The target was ribosomal RNA small subunit methyltransferase G from Synechococcus sp.: MKKADPPASEPPELEALWSSWLVDLGWQPSEPQQQQLQQLYSLVMAGNRTQNLTRITDPIDFWEKHLWDSLRGLRLLGSWDEIQAQPWRGIDIGTGAGFPGIPAQIALPQAHFTLLDSSQRKIAFVQEVLQQLSLAQARAVAQRAEIWGQDPQERGSYDLALARAVAAAEICAEYCLPLLKVGGRAILYRGHWTEAEAQTLKRALSLLGGKLIHVEAFTTPHSHGMRHCLLLEKVAPTPACYPRPPGIPKRQPLGQDKRR

The starting binder was a 123-residue nanobody: ELQLVESGGGLVQAGGSLTVSCAASGFALSTVISGWSRQAPGKERELVAMISSGGATSYADTVEGRFTISRDNAKNTLYLQMNSLKPEDTAMYYCVAYRRTPRGGIIMMEEYWGQGTQVTVSG

The site spanned a target helix at Q120 to Q127, a strand at R139 to Q143, a helix and loop at E146 to E154, and a proline-rich stretch at A240 to Q252. The nanobody's CDR3 lay along the strand, CDR1 and CDR2 met the region around target Q150, and CDR2 and the framework covered the proline-rich stretch. Residues are numbered sequentially along each chain, not by an antibody scheme.

All structures and outcomes here were computed, not measured. Each step mutated the best design so far, called the template, and was compared with it.

Step 1, T57I+I107E, raised predicted affinity and became the template. In CDR3, I107 had rested against target R139, V141 and W148. Glutamate gave up W148 but formed a salt bridge with R139, keeping the V141 contact and the backbone hydrogen bonds to target A140 and A142. CDR2 position 57 only grazed target A240 and C241 before and after. The charge pair was a plausible cause, although neither mutation was tested alone here.

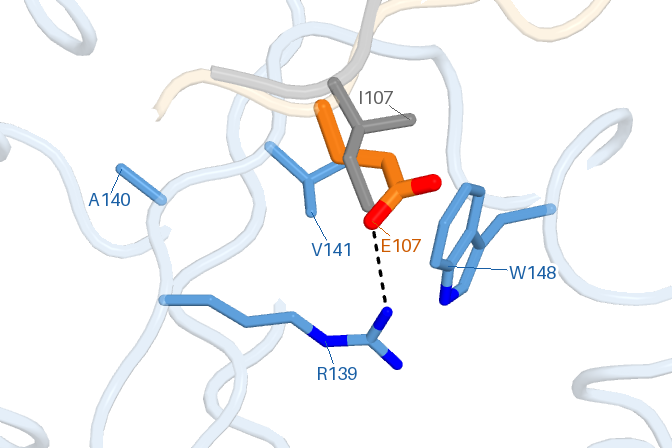
I107E is shown with target R139, A140, V141 and W148, with the old side chain gray, the new one orange and target residues blue. Dashes in these pictures mark polar contacts in a single prediction; some don't hold up in repeat predictions, and the text doesn't count them.

Step 2, G54A+M109L, was expected to help, and both mutations were kept. The added methyl at CDR2 position 54 turned a glancing contact with target P152 into packing. In CDR3, methionine had touched target Q143, W148 and D151, whereas leucine lay against W148 and made a backbone hydrogen bond to Q143. Binder S58 lost its hydrogen bonds to the backbone of target C241 and P243. Better nonpolar fit at either mutated position may have outweighed that loss.

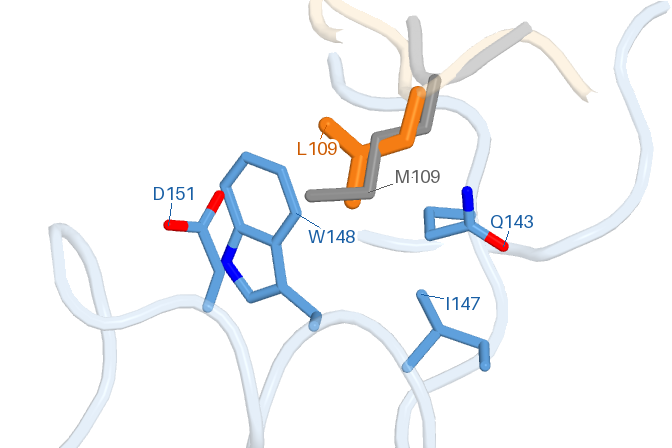
M109L is shown with target Q143, I147, W148 and D151.

Step 3, M50A, gave far lower predicted affinity and was discarded. This CDR2 methionine had reached both target Q150 and P245, bridging two parts of the site. The alanine variant could not be placed reliably on the target, so its contacts were unknown, but such a short side chain probably left a gap.

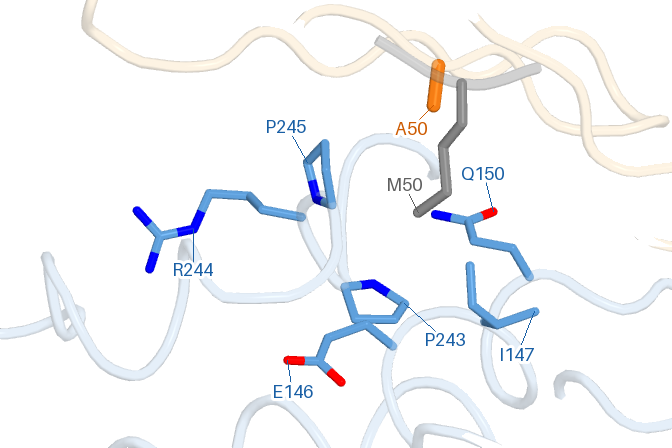
M50A is shown with target residues including I147, Q150 and P245.

Step 4, R100S, was expected to hurt badly, so the template stayed. In CDR3, R100 had formed salt bridges with target D151 and E154, despite lying near the positive target R139. With serine, no dependable binding arrangement emerged. Pairing with the acidic loop seemed to be worth much more than relief from the neighboring like charge.

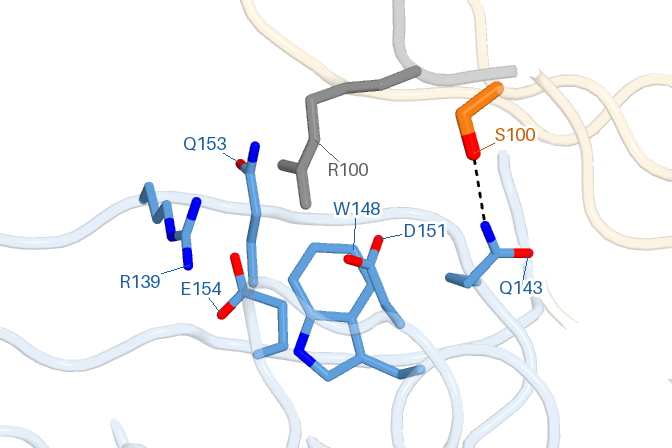
R100S is shown with target residues including R139, D151 and E154.

With step 5, I57M+R100I, predicted affinity was again far lower, and neither mutation was kept. Binder I57 had only skimmed target A240 and C241, while R100 had held the salt bridges to target D151 and E154. The variant's position was too uncertain to read contacts from. Given step 4, the missing arginine was the likelier cause, since isoleucine adds bulk but cannot pair with acids.

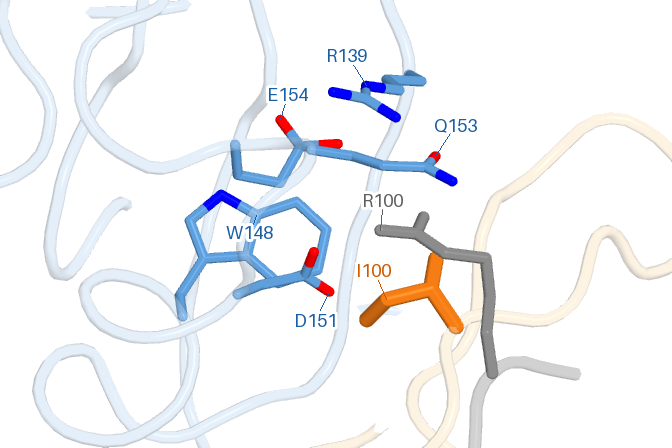
R100I is shown with target R139, W148, D151, Q153 and E154.

Step 6, S52N, gave higher predicted affinity and was carried forward. The CDR2 serine had scarcely reached target Q150 and P152. Asparagine hydrogen-bonded to the Q150 backbone and settled against P152, and binder S58 regained its bond to the target C241 backbone. As the only mutation, S52N earned the credit, probably because its longer amide spanned a distance that the hydroxyl could not.

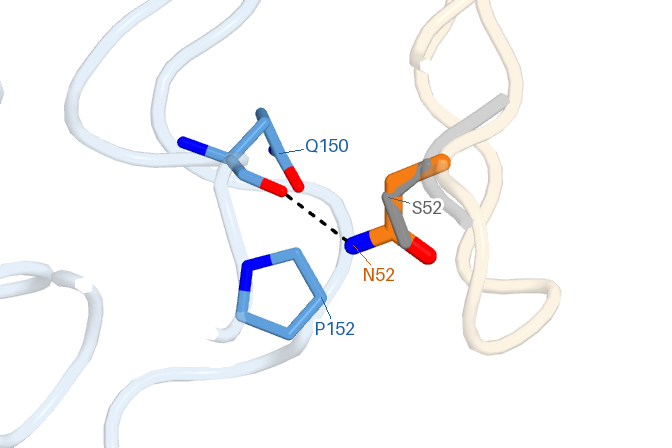
S52N is shown with target Q150 and P152.

Step 7, T101I+R103I+E110K, left predicted affinity about the same and was not adopted. None of these CDR3 positions touched the target consistently before or after, which may explain why even a charge reversal passed with little effect.

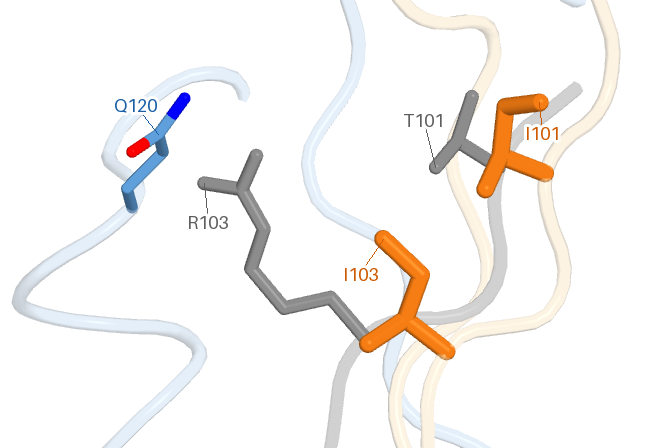
R103I and T101I are shown with target Q120.

Step 8, N52A+S58N+G105I, lowered predicted affinity sharply, and the template was retained. Binder N52 had engaged target Q150 and P152, S58 had bonded to the target C241 backbone, and G105 in CDR3 had brushed target Q127 and A140. The variant yielded no trustworthy complex. Alanine removed the amide gained in step 6, and the larger residues at 58 and 105 may have crowded the interface or distorted a loop, but these effects could not be separated.

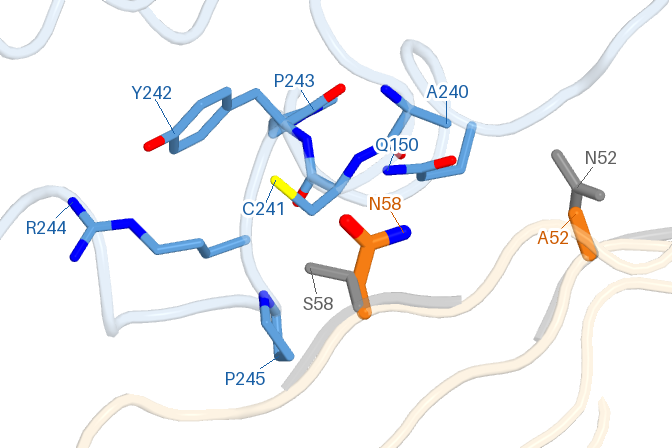
S58N and N52A are shown near target Q150, C241 and P243, with the variant laid onto the template's pose.

Step 9, A28P+A56G+S58A+R103I, was expected to help and supplied the next template. In CDR2, A58 still lay against target C241 but lacked serine's hydrogen bond, which was evidently dispensable here. Binder position 56 lost a faint contact with target Q150 and kept one with A240. Position 28 in CDR1 and position 103 in CDR3 had no lasting contact in either form. The contacts did not explain the gain.

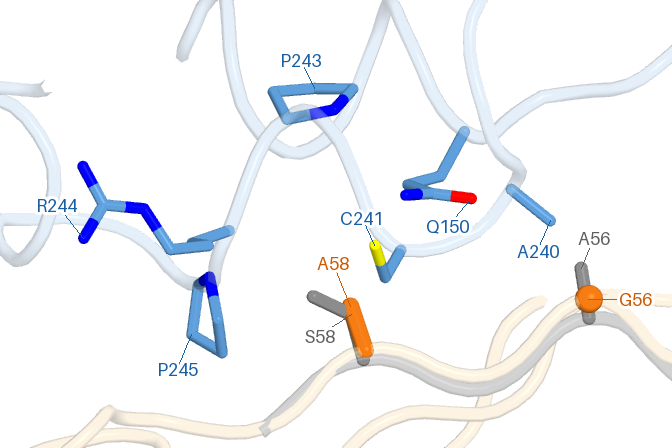
S58A and A56G are shown with target residues including Q150, A240 and C241.

After step 10, R99K+T101I, predicted affinity was essentially unchanged, and the template stood. Neither CDR3 position engaged the target steadily with the old or new residue. Between them, binder R100 gained packing against target W148 and lost a hydrogen bond to target Q153, shifts that may have offset each other.

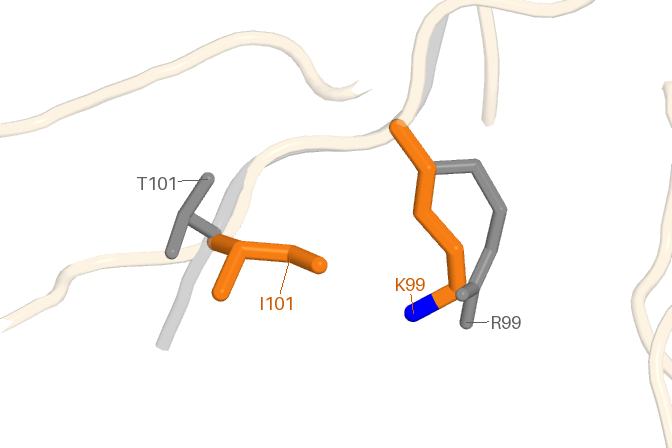
R99K and T101I are shown, with no target residue close enough to draw.

Step 11, the reversion E107I, was expected neither to help nor to hurt, so glutamate stayed. Isoleucine replaced the salt bridge to target R139 with packing against R139, V141 and W148, and its backbone paired with target A140 and A142. Binder R100 and M108 also gained contacts with target W148 and Q120, respectively. Charge pairing and nonpolar packing appeared about equally useful in this template, a reason for caution in crediting step 1 to the salt bridge alone.

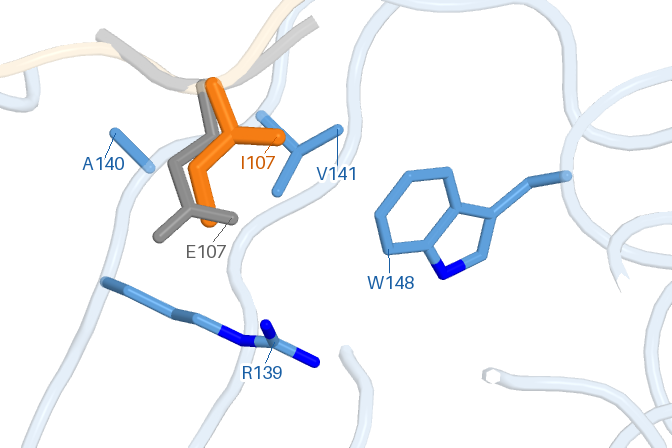
E107I is shown with target R139, A140, V141 and W148.

Step 12, T101I+E110K, made little difference to predicted affinity and was set aside. As in step 7, both CDR3 positions lacked a steady target partner before and after. Binder R100 picked up target W148 and binder M108 picked up target Q120, showing that extra modelled contacts need not improve a design.

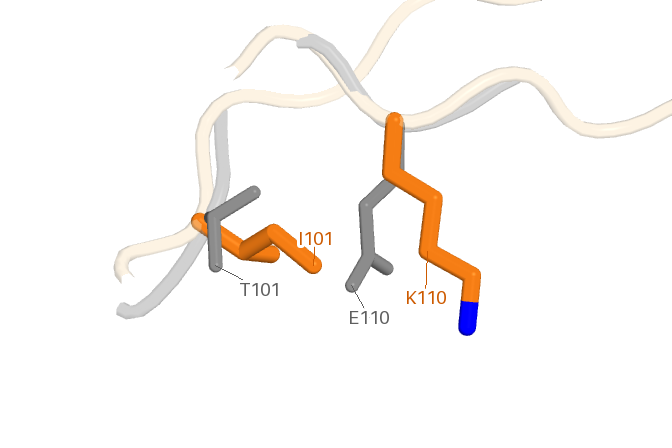
T101I and E110K are shown, with no target residue near enough to include.

Predicted affinity was higher after step 13, T31R+R99K+P102T, which became the template. Position 31 in CDR1 and positions 99 and 102 in CDR3 made no persistent target contact in either form. Elsewhere, binder R100 came to rest on target W148, and binder M108 on target A142. Replacing the proline may have let CDR3 settle differently, but similar shifts had brought no benefit in step 12, so the cause remained unclear.

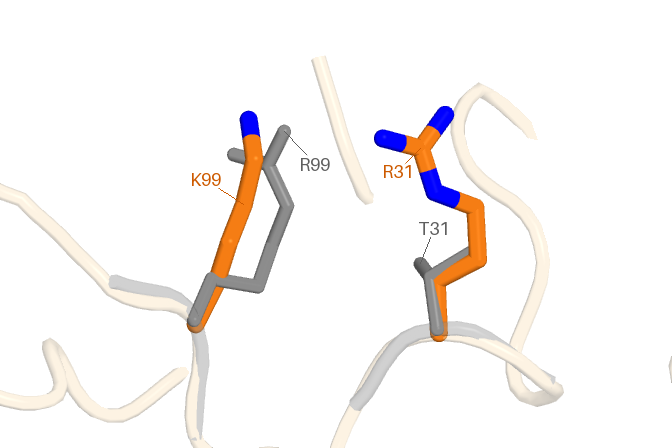
T31R and R99K are shown, with no target residue within drawing range.

Step 14, Y98R+E107L+L109N, was expected to hurt greatly and was rejected. In CDR3, R98 still touched target I147, but put a charge where an aromatic ring had met that nonpolar side chain. L107 kept the backbone pairing and exchanged the salt bridge to target R139 for contacts with V141 and W148. N109 hydrogen-bonded to target Q143 but lost leucine's packing against Q143 and W148. Binder I33, E46 and R100 also lost their respective contacts with target Q150, R251 and W148. Because position 107 had tolerated isoleucine, the polar replacements at 98 and 109 were the stronger suspects, though neither was isolated.

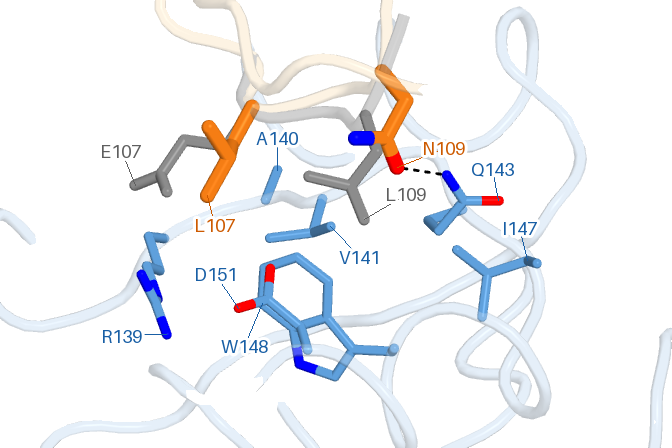
E107L and L109N are shown with target residues including R139, V141, Q143 and W148.

Step 15, E107I+M108D, held predicted affinity roughly level and was not kept. Binder I107 again traded the salt bridge for packing against target R139, V141 and W148, with the backbone pairing intact. Binder D108 preserved methionine's contact with target A142 and added a hydrogen bond to target Q143, without an evident net benefit.

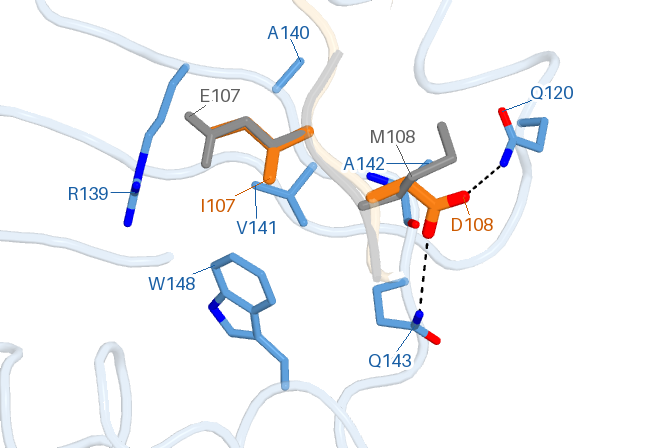
E107I and M108D are shown with target residues including R139, V141, A142, Q143 and W148.

The best design overall was the template from step 13: ELQLVESGGGLVQAGGSLTVSCAASGFPLSRVISGWSRQAPGKERELVAMINSAGGIAYADTVEGRFTISRDNAKNTLYLQMNSLKPEDTAMYYCVAYKRTTIGGIEMLEEYWGQGTQVTVSG

It carried A28P+T31R+S52N+G54A+A56G+T57I+S58A+R99K+P102T+R103I+I107E+M109L. Its predicted affinity was far higher than that of the starting nanobody, and its interface was modelled with confidence.

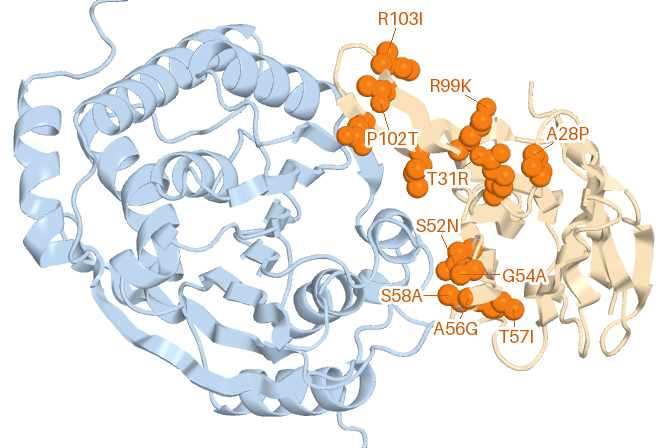
The final complex is shown with the target pale blue, the binder pale orange and the side chains that differ from the start as orange spheres.

For this target, the predictions most clearly favored three binder residues: arginine at 100 to pair with target D151 and E154, a long nonpolar methionine at 50 between target Q150 and P245, and asparagine at 52 to bond with the target Q150 backbone. Binder position 107 paired its backbone with target A140 and A142 and accepted either glutamate or isoleucine. With less certainty, since they were changed only in combinations, the predictions favored binder Y98 and L109 against the nonpolar target I147 and W148, and small residues at binder 54 and 58 against target P152 and C241.

Binder I33 and I106 supplied further packing, as did framework L47 and A60, while framework E46 and D61 formed salt bridges with target R251 and R244. None of these was mutated, so their preferences went untested. The predictions argued against shortening binder M50 to alanine or removing the charge of R100 and, more tentatively, against strongly polar replacements at 98 and 109 or added bulk at 58 and 105.